A nanobody against a Desulfovibrio Hpt domain

The target is an Hpt domain-containing protein from Desulfovibrio, possibly just one domain of it: MSTPGFDPDLFLEYLGDDRELAVELLTAFTEDAPVRLADLTSAVEALDFESATRSAHSLKGMCGVLRDREVAALALEMETAARTRDEAALHAALPKLTHGLREVLDRAAAFLASGPRAA

The starting binder is a 117-residue nanobody: EVQLVESGGGLVQPGGSLRLSCAASGGDFDMELAGWFRQAPGKEREFVAAILLEAGLKAYADSVKGRFTISADNSKNTAYLQMNSLKPEDTAVYYCAKRTSGGTKDWGQGTLVTVSS

A model of the two together, with the target as the first chain:
Amino acid sequence: MSTPGFDPDLFLEYLGDDRELAVELLTAFTEDAPVRLADLTSAVEALDFESATRSAHSLKGMCGVLRDREVAALALEMETAARTRDEAALHAALPKLTHGLREVLDRAAAFLASGPRAA
Amino acid sequence: EVQLVESGGGLVQPGGSLRLSCAASGGDFDMELAGWFRQAPGKEREFVAAILLEAGLKAYADSVKGRFTISADNSKNTAYLQMNSLKPEDTAVYYCAKRTSGGTKDWGQGTLVTVSS
């Protein structure tokens, strides 16, 4: 079954089925990604292209490790727009990335709530 | 083939500090994730800390939060674990693991940390 956003099976495969590590990384992601998104949003509002590049790059890396290629691609789109100082592209891409990250965060929280904690 | 070399272990008194290093060598690679695990005598391996190298996201086991800090120097393909306020319960062999974008997992041979009076 293909799902948009976060796929726990792909993530666990990447981690060699290490469920403890998966829980630790997802917990850290759910705490940090919203802060990074807020930093990106502020940077875009201020047209601070260097800060926007750094924040988008971090989000791309996080989503890549989670094996979420769709949201990582949105973060790459943001990073590219920031590097090329393309204001219109930044404003167009930010809502798409924000929506995609919210869905990943919801999926990560659902996994954490339903999963290996009961072991 | 990538080789991982842990270093920095040793004997230290309670309350002391050590800095562990995990250097990668032996080829070109794109590291995404580095981590530290430990195994005390007679116990199962347990997670200590991890860092997403390009993103800078860090995760820690509850038992080490506030005392240990993971970091990385991507230009040297090296991850570090700064261990402060060490306790006898931290005594273990510490192992480094790294993963590439293709998901390859490598383990080092470990470095012994002994915290004892």
């Amino acid at each position: 079954m293909s799902t948009p956003g976060f796929d726990p099976d792909l993530f666990l495969e990447y981690l060699g089925d290490d469920r403890e590590l998966a829980v630790e990384l997802l917990t850290a992601f759910t705490e940090d990604a919203p802060v990074r998104l807020a930093d990106l949003t502020s940077a875009v509002e201020a047209l601070d292209f260097e800060s926007a590049t750094r924040s988008a790059h971090s989000l791309k890396g996080m989503c890549g490790v989670l094996r979420d290629r769709e949201v990582a691609a949105l973060a790459l789109e943001m990073e590219t727009a920031a590097r090329t100082r393309d204001e219109a592209a930044l404003h167009a891409a930010l809502p798409k990335l924000t929506h995609g990250l919210r869905e990943v965060l919801d999926r990560a929280a659902a996994f954490l709530a339903s999963g290996p904690r009961a072991a | 083939e990538v080789q991982l070399v842990e270093s920095g272990g040793g004997l230290v008194q309670p309350g002391g500090s050590l800095r562990l290093s995990c250097a990668a060598s032996g080829g070109d690679f794109d590291m995404e994730l580095a981590g530290w695990f430990r195994q005390a005598p007679g116990k199962e391996r347990e997670f200590v800390a991890a860092i997403l190298l390009e993103a800078g996201l860090k995760a820690y086991a509850d038992s080490v939060k506030g005392r240990f800090t993971i970091s990385a120097d991507n230009s040297k393909n090296t991850a570090y674990l700064q261990m402060n306020s060490l306790k006898p319960e931290d005594t273990a062999v510490y192992y480094c693991a790294k993963r590439t974008s293709g998901g390859t997992k490598d383990w080092g041979q470990g470095t012994l940390v002994t915290v004892s009076s």

The site is largely helical. Numbering sequentially along each chain, the nanobody's CDR1 meets target Tyr14, Leu25 and Arg67, while CDR2 covers the stretch from His57 to Val65 and reaches across to Phe29. CDR3 contacts target Tyr14, Leu15 and Arg67, and the framework rests against Glu20, Leu21 and Glu24. All structures and binding effects here are computed, and would need testing at the bench.

The first variant is Leu33→Glu in CDR1, replacing a leucine that lies against target Leu25. It raises a flag for a large predicted loss of affinity. The model can no longer place the binder with confidence, probably because a carboxylate is costly to bury on a hydrophobic surface.

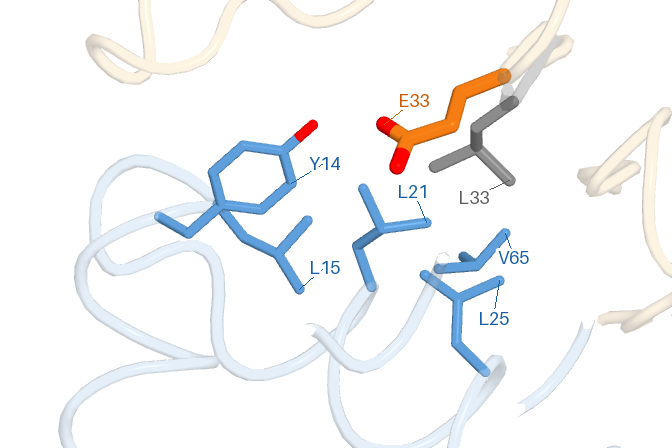
Binder Leu33→Glu, with the old side chain gray, the new one orange, and target Tyr14, Leu15, Leu21, Leu25 and Val65 blue. Here and below, any dashes link polar atoms that lie close in one sampled model; a bond that most other predictions lack is treated as absent in the text.

Next door, Glu32→Ser replaces a residue that hydrogen-bonds to target Tyr14 and forms a salt bridge with Arg67. Introducing it is predicted to lower binding sharply. Serine only grazes Tyr14, and binder Glu54 and Arg99 lose contacts too. A new salt bridge from binder Lys105 to target Asp18 apparently cannot compensate.

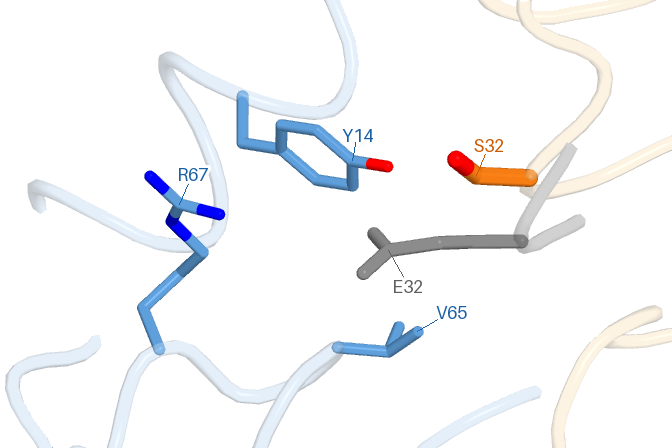
Binder Glu32→Ser beside target Tyr14, Val65 and Arg67.

Glu32→Asp presents the same charge to target Tyr14 and Arg67 on a side chain one carbon shorter. The modelled variant associates less readily than the current lead, still the starting design. Aspartate finds no stable partner, and binder Arg99 lets go of target Leu15. Reach seems to matter as well as charge.

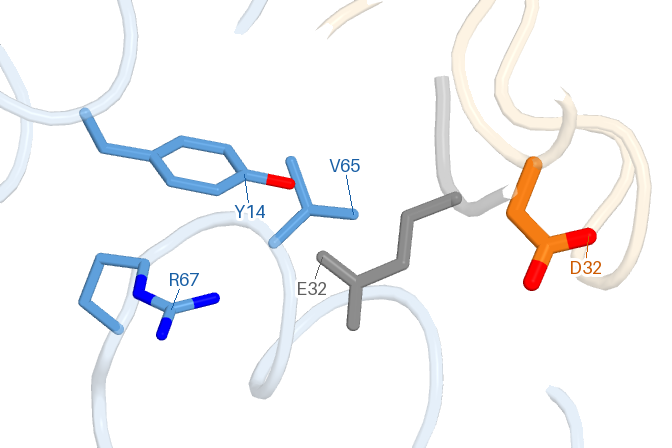
Binder Glu32→Asp beside target Tyr14, Val65 and Arg67.

Glu32→Asn offers those two target residues a neutral amide. In the computed complex, this reduces affinity. Asparagine makes no lasting contact and the binder shifts, its Leu33 moving from target Leu25 to Leu15, which suggests the glutamate helps set the pose.

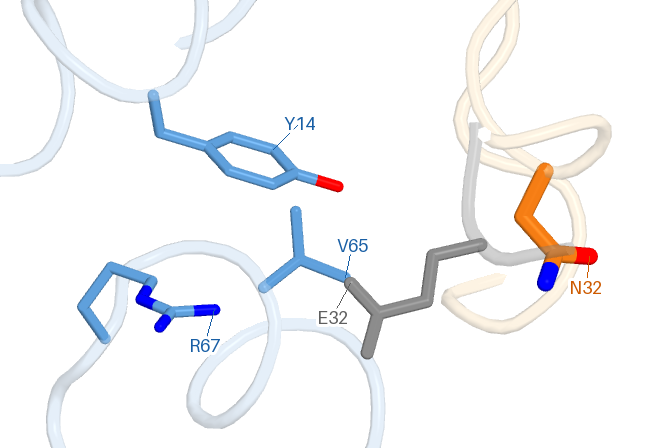
Binder Glu32→Asn beside target Tyr14, Val65 and Arg67.

In CDR2, Leu52→Ile rearranges a side chain that sits on target Met62 and Val65. Basically, it pushes predicted binding far upward, and this variant becomes the current lead. Isoleucine rests only on Val65 in this model, so the contacts do not explain the gain; branching nearer the backbone may simply fit better.

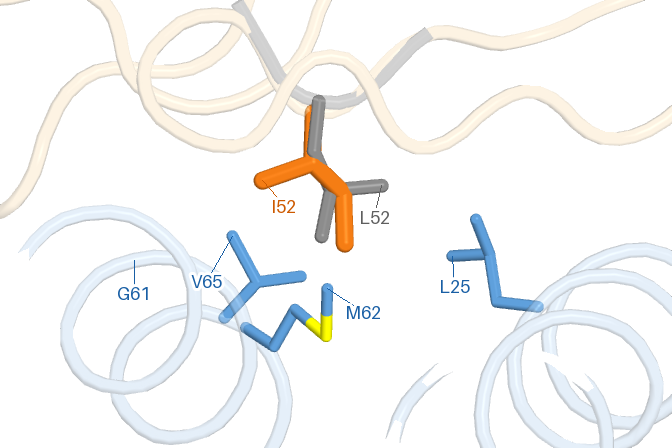
Binder Leu52→Ile among target Leu25, Gly61, Met62 and Val65.

On that background, Glu54→Ile replaces a CDR2 residue that both leans on target His57 and hydrogen-bonds to it. From what the model says, this likely diminishes binding. Isoleucine touches His57 and Gly61, but the added packing apparently does not repay the lost polar interaction.

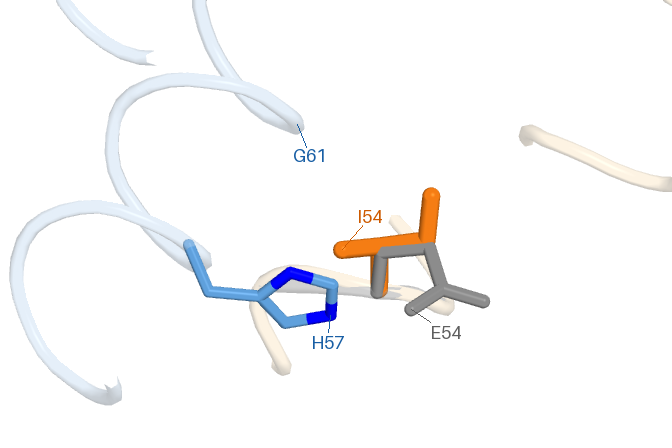
Binder Glu54→Ile next to target His57 and Gly61.

Glu54→Pro changes the same partner of target His57. The prediction flags a large affinity loss. Proline stays against the histidine without the hydrogen bond, and its constrained backbone may also strain the loop.

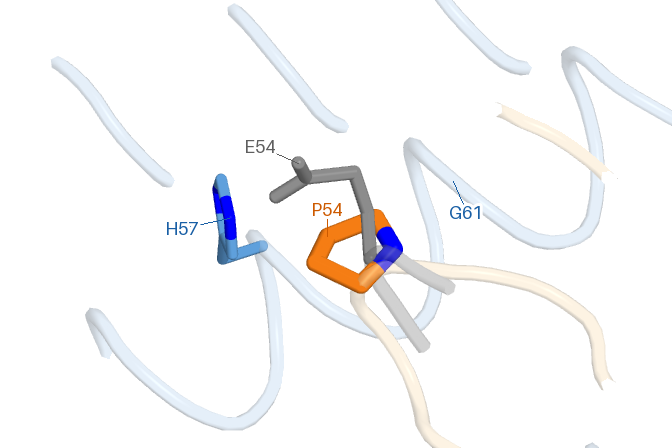
Binder Glu54→Pro next to target His57 and Gly61.

Leu33→Phe puts an aromatic ring where leucine meets target Leu25. Introducing it is expected to lower binding greatly. The ring settles on target Leu21 instead, as does binder Phe37. Hydrophobicity alone seems insufficient without the shape to fit against Leu25.

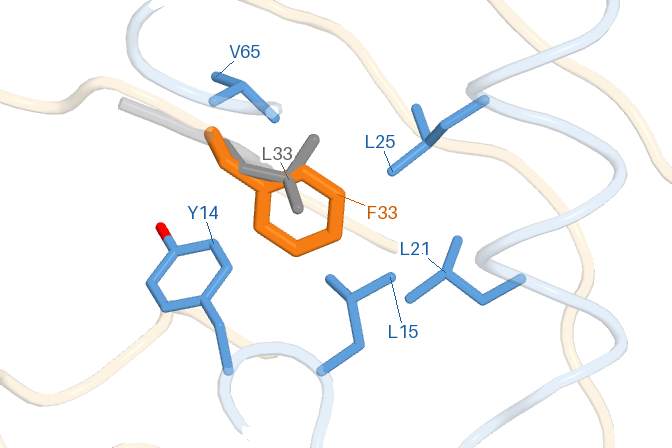
Binder Leu33→Phe with target Tyr14, Leu15, Leu21, Leu25 and Val65.

Leu33→Tyr tries a hydroxyl-bearing ring at that contact with target Leu25. This variant is predicted to associate far less readily than the current lead. Tyrosine reaches target Tyr14, Leu15 and Leu21, and binder Lys105 pairs with Asp18, but Leu25 is again abandoned. Broader contact appears to be no substitute for that fit.

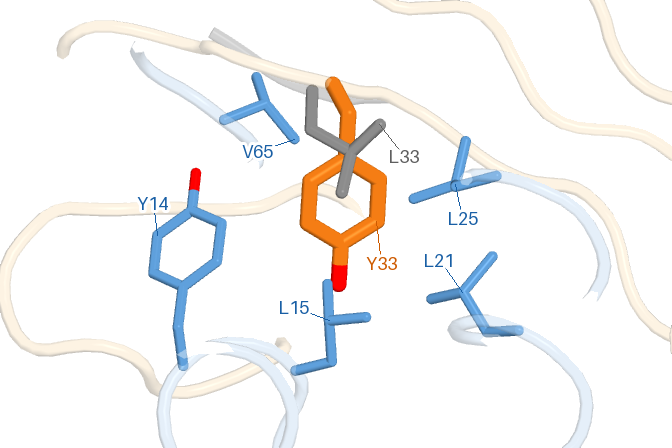
Binder Leu33→Tyr with target Tyr14, Leu15, Leu21, Leu25 and Val65.

Glu32→Arg reverses the charge of the residue linking target Tyr14 and Arg67. In the modelled complex, the change reduces affinity. Both links disappear and a positive charge sits near Arg67, although binder Lys105 again finds target Asp18. Losing the links is the likely common cost at position 32; the contacts leave unclear why serine fares worst.

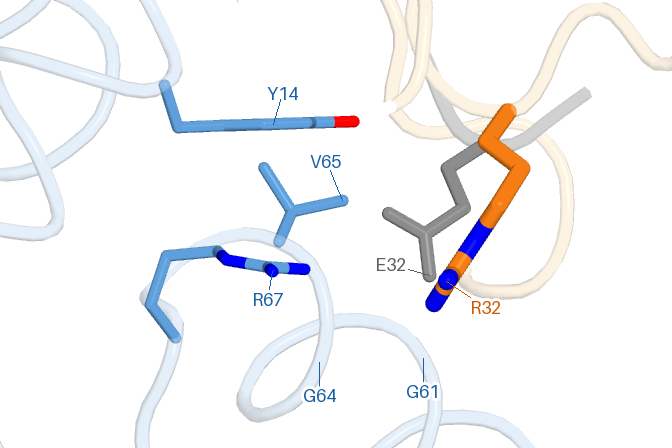
Binder Glu32→Arg with target Tyr14, Gly61, Gly64, Val65 and Arg67.

Ala55→Ser adds a hydroxyl to a small CDR2 residue tucked against target Ser58 and Met62. Put simply, computed binding goes up, and Ser55 joins Ile52 in the current lead. Serine keeps both contacts, while binder Glu54 now lies against target Gly61. No new hydrogen bond to the target appears, so the benefit may come from how the loop settles.

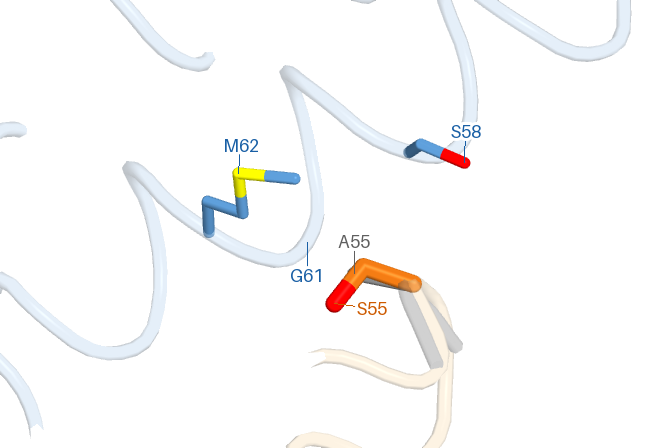
Binder Ala55→Ser near target Ser58, Gly61 and Met62.

In CDR3, Arg99→Phe replaces an arginine that lies along target Tyr14 and Leu15 and hydrogen-bonds to their backbone. According to the model, this likely enhances binding, and it is carried forward. Phenylalanine covers the same pair without those bonds, and binder Thr100 gains a backbone hydrogen bond to Tyr14. A ring plausibly suits this nonpolar patch better than a flexible, charged chain.

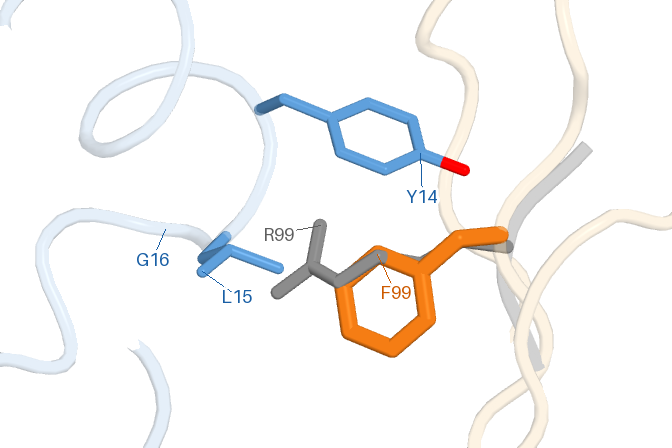
Binder Arg99→Phe near target Tyr14, Leu15 and Gly16.

Leu33→Asn swaps the leucine, now touching target Leu25 and Val65, for an amide of similar size. It is flagged for a steep drop in predicted affinity. As with glutamate, no reliable binding pose emerges, suggesting that even uncharged polarity is poorly tolerated here.

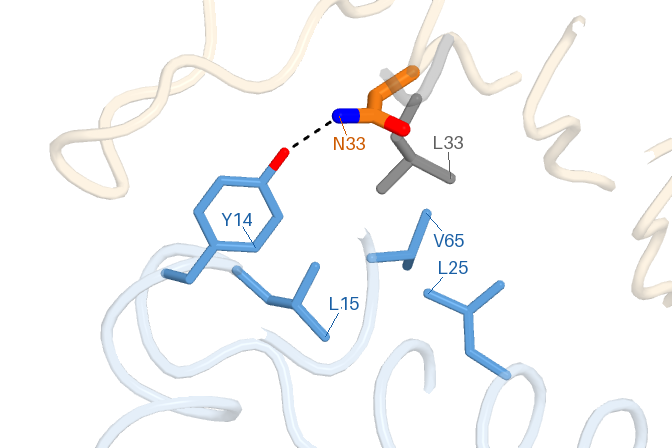
Binder Leu33→Asn with target Tyr14, Leu15, Leu25 and Val65.

Thr100→Tyr enlarges the CDR3 residue whose backbone bonds to target Tyr14. Introducing it is predicted to leave binding about the same, so the current lead keeps threonine. Tyrosine only brushes target Tyr14 and Arg67, while binder Asp62 no longer sits near the like-charged target Glu20. These changes may be minor or may cancel.

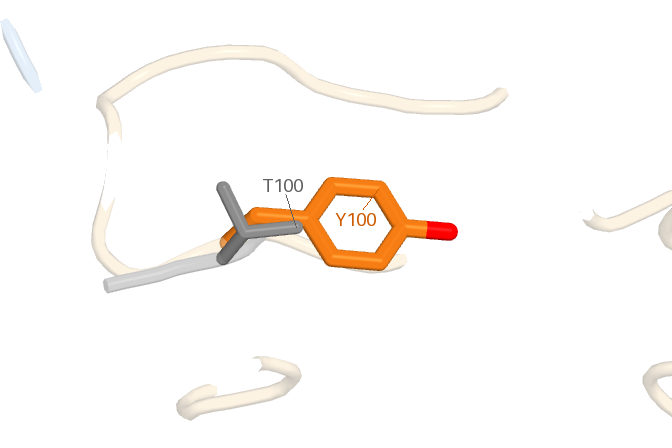
Binder Thr100→Tyr, with no target residue near enough to draw.

Ile52→Leu restores the original residue where isoleucine now contacts target Leu25, Gly61, Met62 and Val65. In short, predicted binding goes down, and isoleucine stays. Leucine keeps only Met62 and Val65. Binder Glu32 gains contact with Val65, but Leu33 loses it, and Glu54 loses both target Gly61 and a salt bridge it has acquired with Lys60. Isoleucine therefore seems to help seat its neighbours.

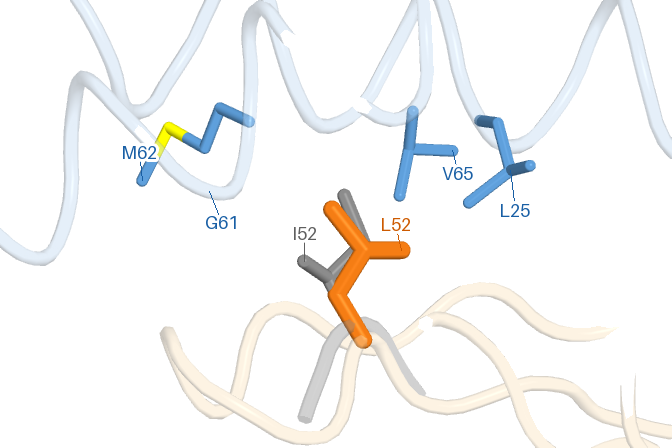
Binder Ile52→Leu among target Leu25, Gly61, Met62 and Val65.

Lys105→Arg changes a CDR3 residue that hydrogen-bonds to the backbone of target Tyr14. The model suggests essentially no effect on binding, and lysine is retained. Arginine bonds to the backbone of target Glu13 and Tyr14 and touches Gly16, perhaps gaining little over the water it displaces.

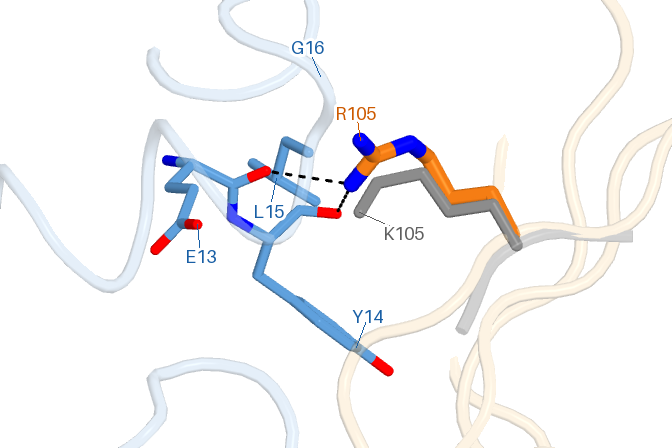
Binder Lys105→Arg near target Glu13, Tyr14, Leu15 and Gly16.

The best design overall carries Leu52→Ile, Ala55→Ser and Arg99→Phe. Its interface is confidently modelled, and it is predicted to bind far better than the start: EVQLVESGGGLVQPGGSLRLSCAASGGDFDMELAGWFRQAPGKEREFVAAIILESGLKAYADSVKGRFTISADNSKNTAYLQMNSLKPEDTAVYYCAKFTSGGTKDWGQGTLVTVSS

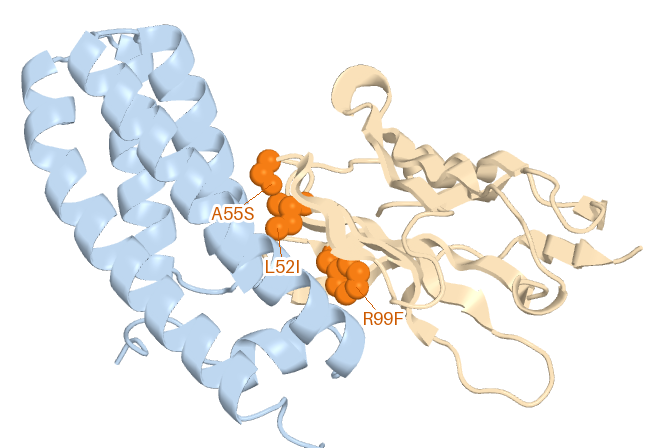
The final complex, with the target pale blue, the binder pale orange, and binder Ile52, Ser55 and Phe99 as orange spheres.

The predictions favor a closely fitted aliphatic centre, with binder Leu33 and Ile52 on the target surface around Leu25 and Val65. Around it they favor a glutamate at 32 long enough to reach target Tyr14 and Arg67, another at 54 beside His57 and Lys60, a small serine at 55 against Ser58 and Met62, and phenylalanine at 99 over Tyr14 and Leu15. Binder Phe47, Leu57 and Ala59 supply further packing, though no variant tests them.

The predictions argue against polar or aromatic residues at 33, shortening or reversing the charge of Glu32, and isoleucine or proline at 54. The larger side chains tried at 100 and 105 bring no expected gain. On this surface, the models reward shape and well-placed charge more than extra contact.